# Mutations in a minibinder against a Nocardia transcriptional regulator domain protein

The target was the HTH-type transcriptional regulator MT1864/Rv1816-like C-terminal domain-containing protein from Nocardia.

Target sequence: MRGFADLGARFAVHDNEIPRVRIDRMAGEYIDFAAQRPEMFTPMFRHDLLQGSGENLRRKTIPIYRSWADLVAGCVPDRAEERAFGLWTNLHGIATLVANGSVELIAPGIDPNRLALRTVAQHLAD

Starting minibinder: SLSFAEMLDAMYKAAKSDGGDGEELRIVLQIEFSMAHFLIVFLVHEKAARTGEDVEELLEEAFDELEKIAKENKDNPEGLADGIAELLDSLEN

Predicted structure:
Amino acid sequence: MRGFADLGARFAVHDNEIPRVRIDRMAGEYIDFAAQRPEMFTPMFRHDLLQGSGENLRRKTIPIYRSWADLVAGCVPDRAEERAFGLWTNLHGIATLVANGSVELIAPGIDPNRLALRTVAQHLAD
Amino acid sequence: SLSFAEMLDAMYKAAKSDGGDGEELRIVLQIEFSMAHFLIVFLVHEKAARTGEDVEELLEEAFDELEKIAKENKDNPEGLADGIAELLDSLEN
């Protein structure tokens, strides 16, 4: 007889553990973050960056980024490092343009969330 | 093979040892903060999957904490980096 925790894990797999679904949701939330909190998204680190090393931050982001690349590999293992980098940088580009109002100004007919989902599809394609 | 995050750390260390004028170091730190914003969202989704907590609620909490960290460290990039590192650590738990 299976336990309650085992049944719960099986139900969760269908919505949150399919790598492609998780990446699509994350991409949408990243764009929404840029729209909701634009002033936090860019230029908070200007002329004072000369003093900081960021070493503690890099100690945390290195293994976390590896986990991100592993999620991408769970979707498409071929060239997963290249795909993870390309996907993150392209999503970051969209988010930046959303945050500074450029999408609304330059391309008012483009839905940034739909663009983000298309970018995911392109980077995860064979 | 090195991930992008590992290459970024290697680039920082190389620029530091070459006696750089601070511009390369500043660019590396800006890229690191941009990457960290993305990784916060990634970790929230991982935490939601792990704990069953609501994604939107976790995101709102993370964004509020990040805003607090940024305001408290407006002129202190090392403090900002340390605060974000702590936020990432809390999201992993």

All structures were computed rather than measured, as was every judgement of whether a mutation strengthened, weakened or preserved binding.

## Leu88 to Lys

All told, the Leu88 to Lys variant was predicted to bind far more weakly than the starting design, and was discarded. The leucine, in the binder's fourth helix, had rested against target Ile64. With lysine, the complex could not be modelled reliably, so the new contacts were unknown. Placing a charge against a hydrophobic surface was a plausible cause of the loss.

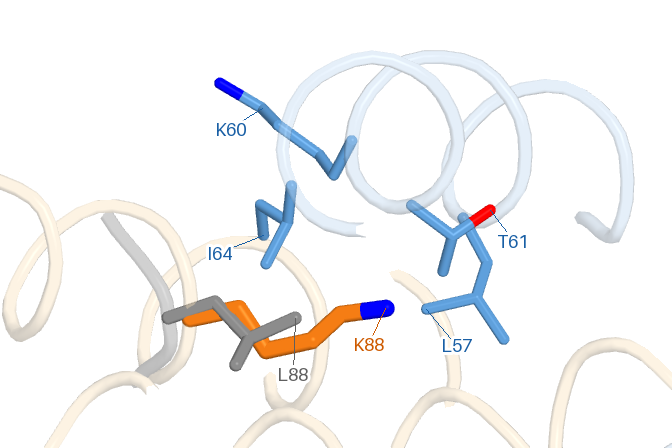
Binder Leu88 to Lys, with the old side chain in gray, the new one in orange, and target Leu57, Lys60, Thr61 and Ile64 in blue. Each close-up shows one of several predicted models, with close polar atoms joined by dashes; the discussion ignores those that don't recur across predictions.

## Ile31 to Thr

After Ile31 to Thr, the predicted affinity was about the same, and isoleucine was retained. Both side chains, in the second helix, only grazed target Trp88, so a smaller, more polar residue probably had little contact to lose.

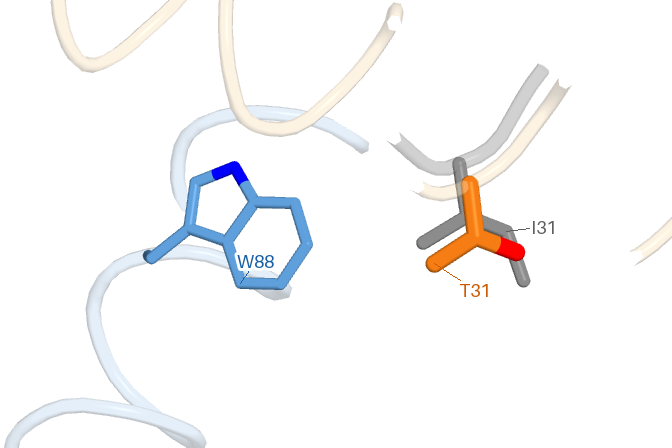
Binder Ile31 to Thr beside target Trp88.

## Ala70 to Tyr

As for Ala70 to Tyr, the binder ended up binding better in the prediction, and this became the best design so far. The alanine, in the third helix, had scarcely reached target Met44, whereas the tyrosine lay against target Met40. Aromatic rings pair well with methionine, and the added packing may have explained the gain. Other contacts also shifted: binder Met35 reached target Thr61, and binder His37 lost its hydrogen bond to the target Met40 backbone.

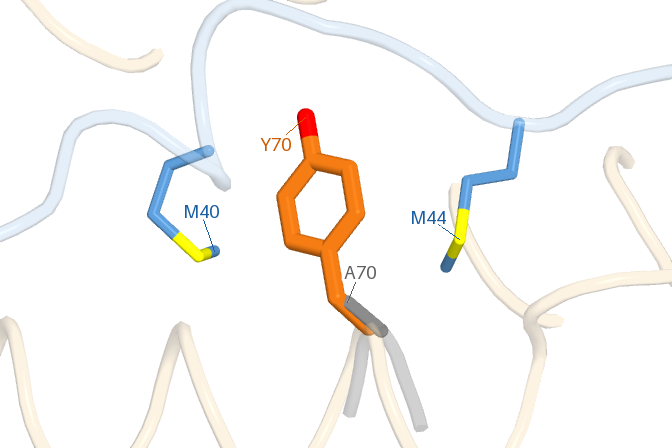
Binder Ala70 to Tyr with target Met40 and Met44.

## Ala81 to Gln

After Ala81 to Gln, the binder was expected to hold the target about as tightly as the best design so far, so the mutation was not kept. The glutamine, in the fourth helix, preserved alanine's contact with target Leu57 and added hydrogen bonds to the backbone of target Gln51 and Gly54. These may have done little more than replace bonds to water, and the binder lost some packing around its first helix.

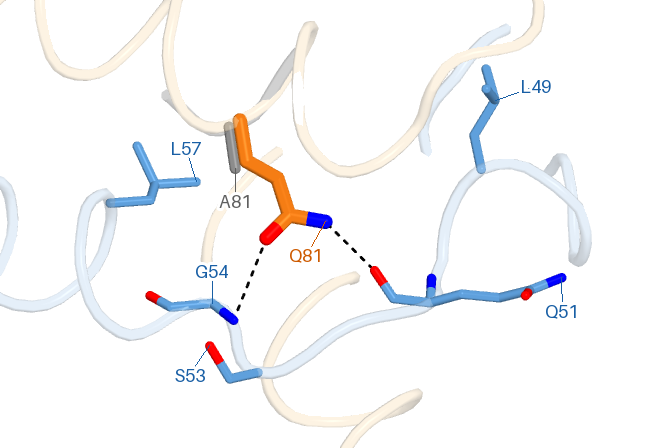
Binder Ala81 to Gln with target Leu49, Gln51, Ser53, Gly54 and Leu57.

## Val28 to Thr

Under the Val28 to Thr variant, the modelled interaction was essentially unaffected, and valine stayed. Neither residue at this second-helix position made lasting contact with the target, so the added hydroxyl had no evident partner there.

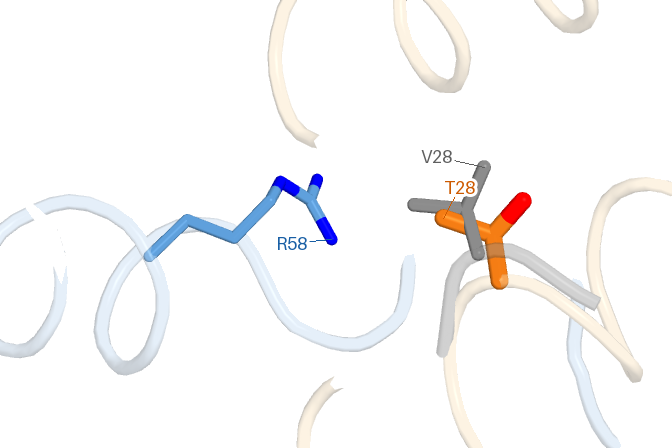
Binder Val28 to Thr with target Arg58.

## Met35 to Tyr

All told, the Met35 to Tyr variant bound more weakly in the prediction and was set aside. The methionine, in the second helix, had fitted against target Thr61, Tyr65 and Trp88. Tyrosine kept the aromatic partners but lost Thr61, and nearby binder Leu39 lost contact with target Tyr65. A flexible side chain apparently suited this space better than a broad, rigid ring.

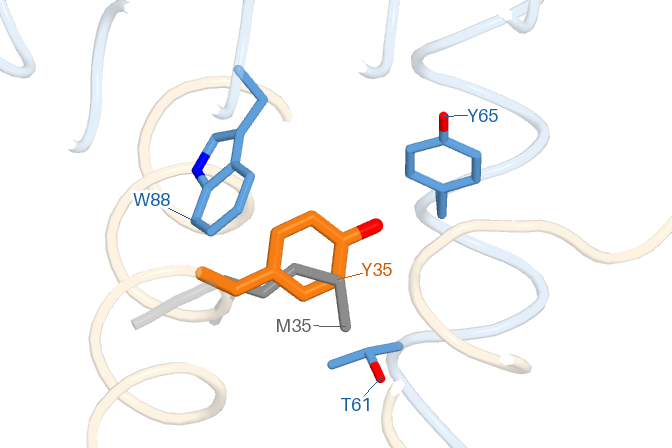
Binder Met35 to Tyr with target Thr61, Tyr65 and Trp88.

## Asp89 to Tyr

After Asp89 to Tyr, the computed affinity was little changed, and the mutation was not adopted. The aspartate, in the fourth helix, had formed a salt bridge with target Lys60. Tyrosine gave up the charge pairing but still lay against the lysine, which binder Leu88 now also touched. Packing may have compensated, or the bridge may have contributed little.

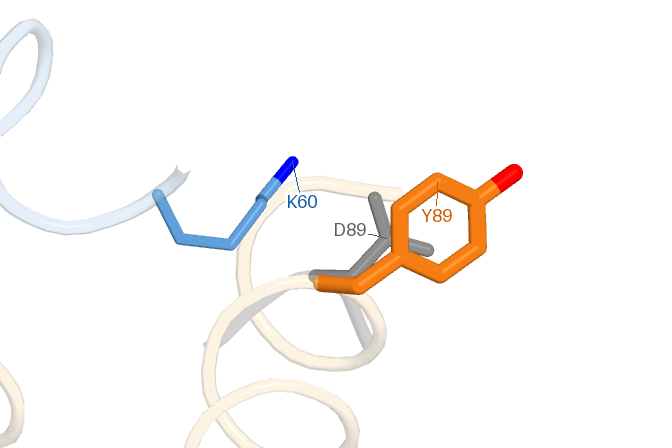
Binder Asp89 to Tyr beside target Lys60.

## Arg26 to Asn

As for Arg26 to Asn, predicted binding ended up about as good as before, and arginine remained. In the second helix, it had lain against target His47 and Leu50, while the shorter asparagine reached only Leu50. The positive charge and extra reach thus seemed dispensable.

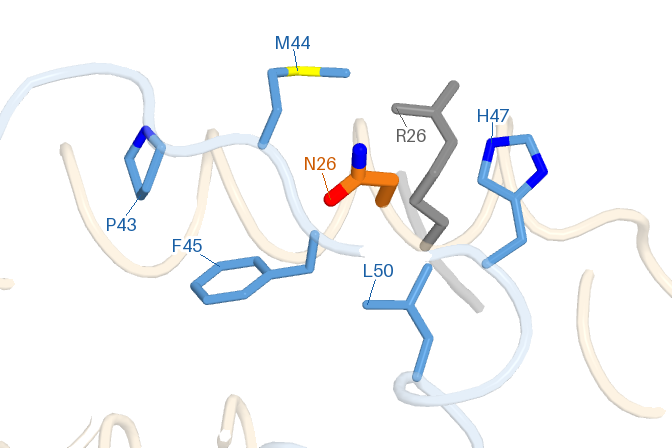
Binder Arg26 to Asn with target Pro43, Met44, Phe45, His47 and Leu50.

## Glu67 to Ser

After Glu67 to Ser, the modelled binder held on about as tightly as the best design so far, which it did not replace. The glutamate, in the third helix, had formed a salt bridge with target Arg37 and touched target Met40, but also sat near the like charge of target Glu39. Serine gave up the bridge and the packing, yet hydrogen-bonded to Arg37 and removed the repulsion. These effects may have cancelled.

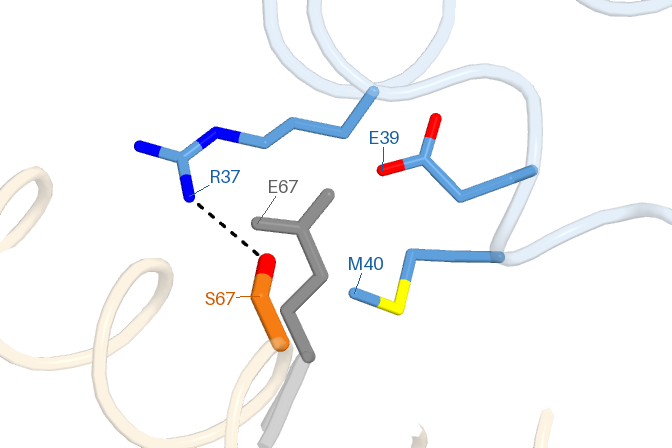
Binder Glu67 to Ser with target Arg37, Glu39 and Met40.

## Asp82 to Glu

Under the Asp82 to Glu variant, the predicted interaction was neither favoured nor disfavoured, so aspartate was kept. Both acids hydrogen-bonded from the fourth helix to target Asn56. The longer glutamate also packed against that residue, apparently adding little to a polar contact that was already satisfied.

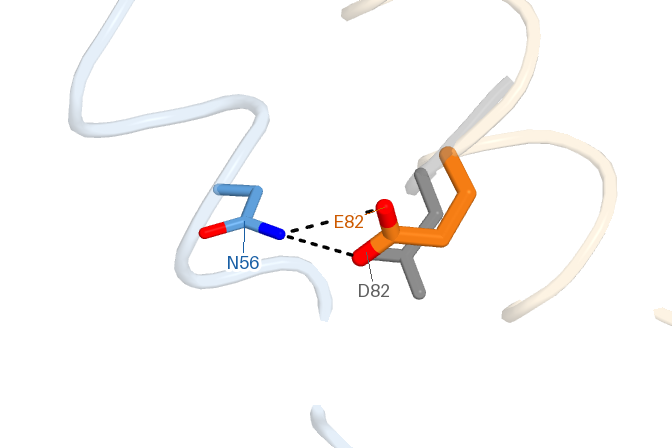
Binder Asp82 to Glu beside target Asn56.

## Glu67 to Trp

All told, the Glu67 to Trp variant was computed to bind more weakly and was dropped. Tryptophan retained the contact with target Met40 and, like serine, removed the repulsion from target Glu39, but it made no bond to target Arg37. Since both glutamate and serine had engaged that arginine, the position seemed to need a polar partner for it more than hydrophobic bulk.

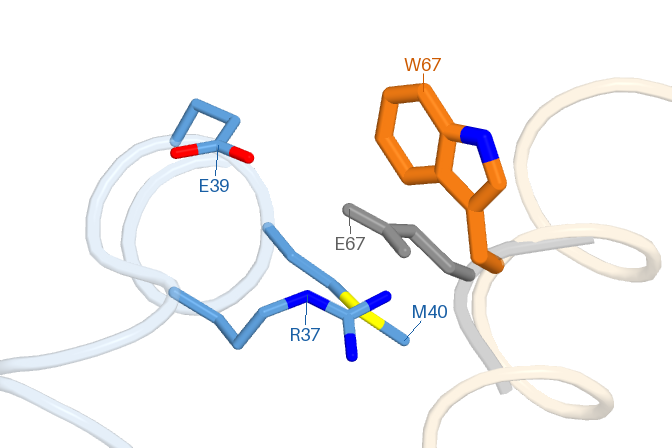
Binder Glu67 to Trp with target Arg37, Glu39 and Met40.

## Ala81 to Leu

After Ala81 to Leu, the expected affinity was about the same, and alanine stayed. The leucine lay against target Gly52 and Gly54 instead of target Leu57, which also lost contact with binder Phe33. As with glutamine, the site beside this target loop seemed to accommodate a larger residue without rewarding it.

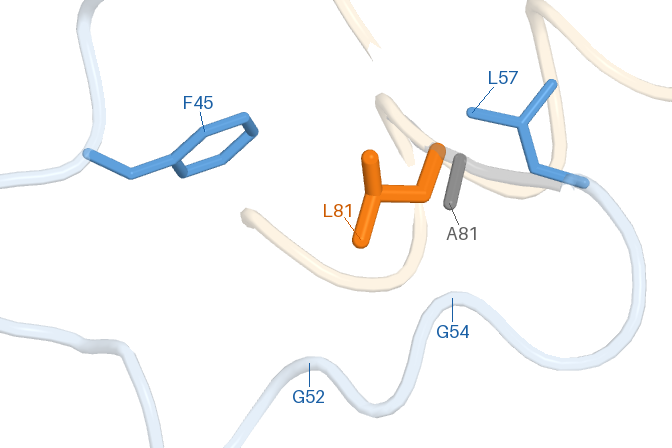
Binder Ala81 to Leu with target Phe45, Gly52, Gly54 and Leu57.

## Leu66 to Val

As for Leu66 to Val, the binder was predicted to bind about as well as before, and the mutation was not carried forward. The leucine, in the third helix, had packed against target Phe33 and Met40, whereas the shorter valine only brushed Met40. That packing was perhaps of minor value.

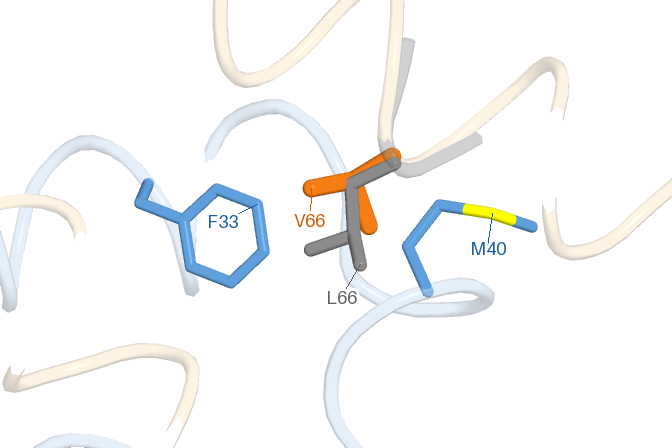
Binder Leu66 to Val with target Phe33 and Met40.

## Phe42 to Leu

After Phe42 to Leu, the predicted hold on the target was about as tight as that of the best design so far, and phenylalanine was retained. From the second helix, its ring had contacted target Met26, Ile64, Ser67, Trp68 and Leu71. Leucine no longer reached Ile64 or Leu71, and binder Glu46 lost its salt bridge to target Arg22. The remaining hydrophobic contact evidently sufficed without an aromatic ring.

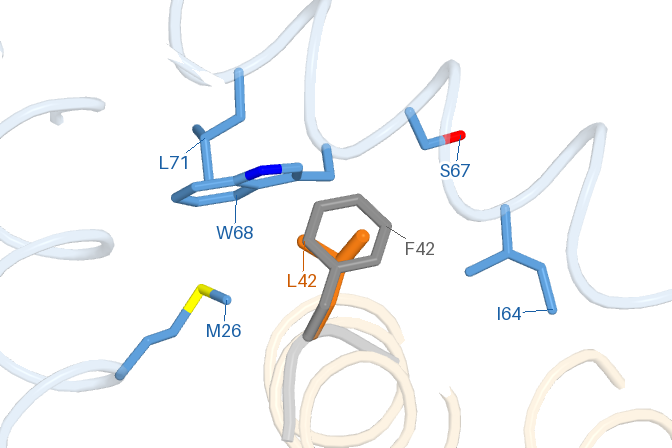
Binder Phe42 to Leu with target Met26, Ile64, Ser67, Trp68 and Leu71.

## Val28 to Leu

Under the Val28 to Leu variant, interaction with the target was predicted to be favoured, and this design, which also carried Tyr70, became the best so far. Like valine and threonine, leucine made no persistent contact with the target. Elsewhere, binder Glu78 met target Gly52, while binder Leu29 left target Ser53. The contacts did not explain the gain. Leucine suits helices better than the beta-branched valine and threonine, so an effect on the binder's own fold was possible.

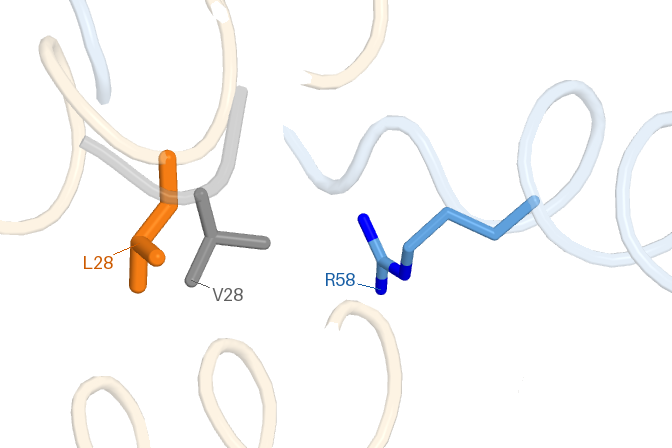
Binder Val28 to Leu with target Arg58.

## Tyr12 to Asp

All told, the Tyr12 to Asp variant showed weaker predicted binding and was not kept. The tyrosine, in the first helix, had rested against target Ser53 and Arg58. Aspartate formed a salt bridge with Arg58 but lost Ser53, while binder Ser3 and Ala5 lost contact with target Tyr65, and binder Glu6 with target Ile62. The ring may have helped seat this helix, and another acid perhaps offered little to an arginine already within reach of binder Asp9.

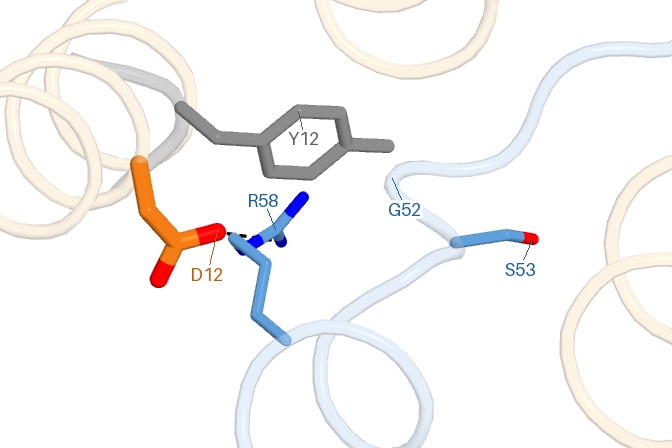
Binder Tyr12 to Asp with target Gly52, Ser53 and Arg58.

## Ile84 to Leu

After Ile84 to Leu, the modelled affinity was essentially the same, and isoleucine remained. Both isomers packed from the fourth helix against target Leu57, suggesting that this contact was insensitive to where the side chain branched.

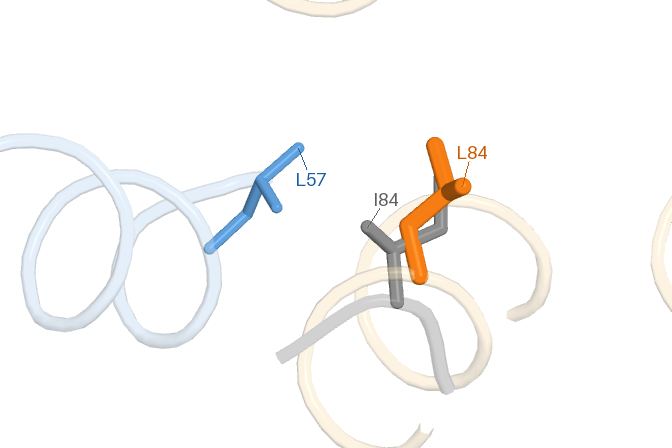
Binder Ile84 to Leu beside target Leu57.

## Arg26 to Ser

As for Arg26 to Ser, computed binding ended up much as before, and the mutation was not adopted. In the best design so far, the arginine lay against target Phe45 and Leu50, whereas serine only skimmed Phe45. Together with the asparagine result, this suggested that the position contributed little.

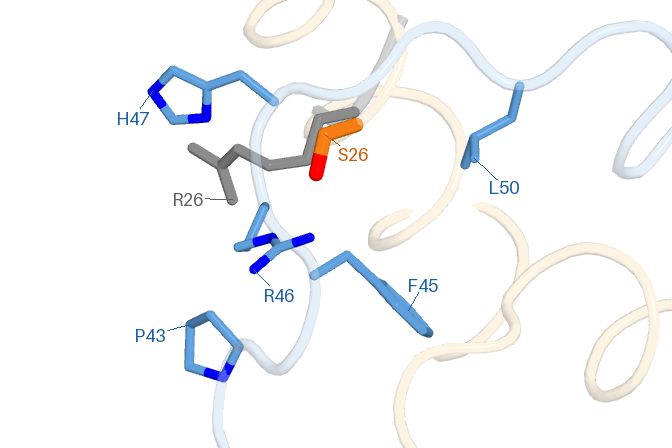
Binder Arg26 to Ser with target Pro43, Phe45, Arg46, His47 and Leu50.

## The best design and what the predictions favoured

The best design overall combined Ala70 to Tyr with Val28 to Leu. Its interface was modelled with confidence, and it was predicted to bind far better than the starting design.

Final sequence: SLSFAEMLDAMYKAAKSDGGDGEELRILLQIEFSMAHFLIVFLVHEKAARTGEDVEELLEEAFDELEKIYKENKDNPEGLADGIAELLDSLEN

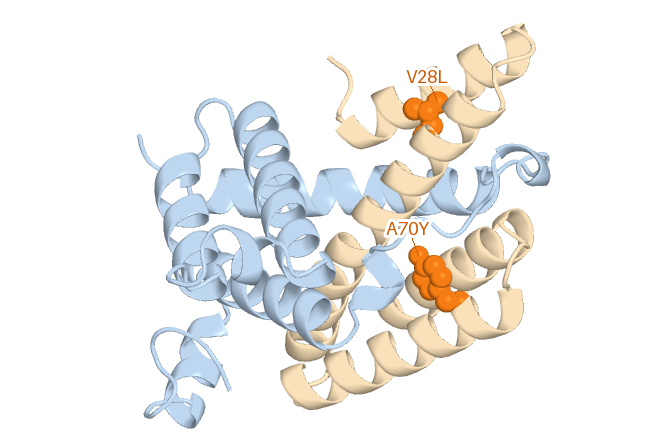
The whole final complex, with the target in pale blue, the binder in pale orange and the side chains that differ from the start as orange spheres.

The modelled interface centred on hydrophobic contacts from the binder's second helix. Binder Met35, Phe38, Leu39 and Phe42 covered a target surface that included Met26, Ile64, Tyr65, Trp68 and Trp88, with binder Phe4 alongside, although Phe4, Phe38 and Leu39 were never varied. The predictions favoured flexible methionine at binder position 35 and accepted either phenylalanine or leucine at 42. They also favoured leucine at 88 against target Ile64, tyrosine at 70 against target Met40, tyrosine at 12 against target Ser53 and Arg58, and a residue at 67 able to bond with target Arg37. Leucine was preferred at 28 despite making no steady contact.

Binder positions 26, 31, 66, 81, 82, 84 and 89 tolerated the substitutions tried, and extra hydrogen bonds or salt bridges did not in themselves improve predicted binding. The predictions argued most strongly against a charged residue such as lysine at binder position 88, and also against a rigid ring at 35, tryptophan in place of the polar residue at 67, and exchanging the ring at 12 for a short acid.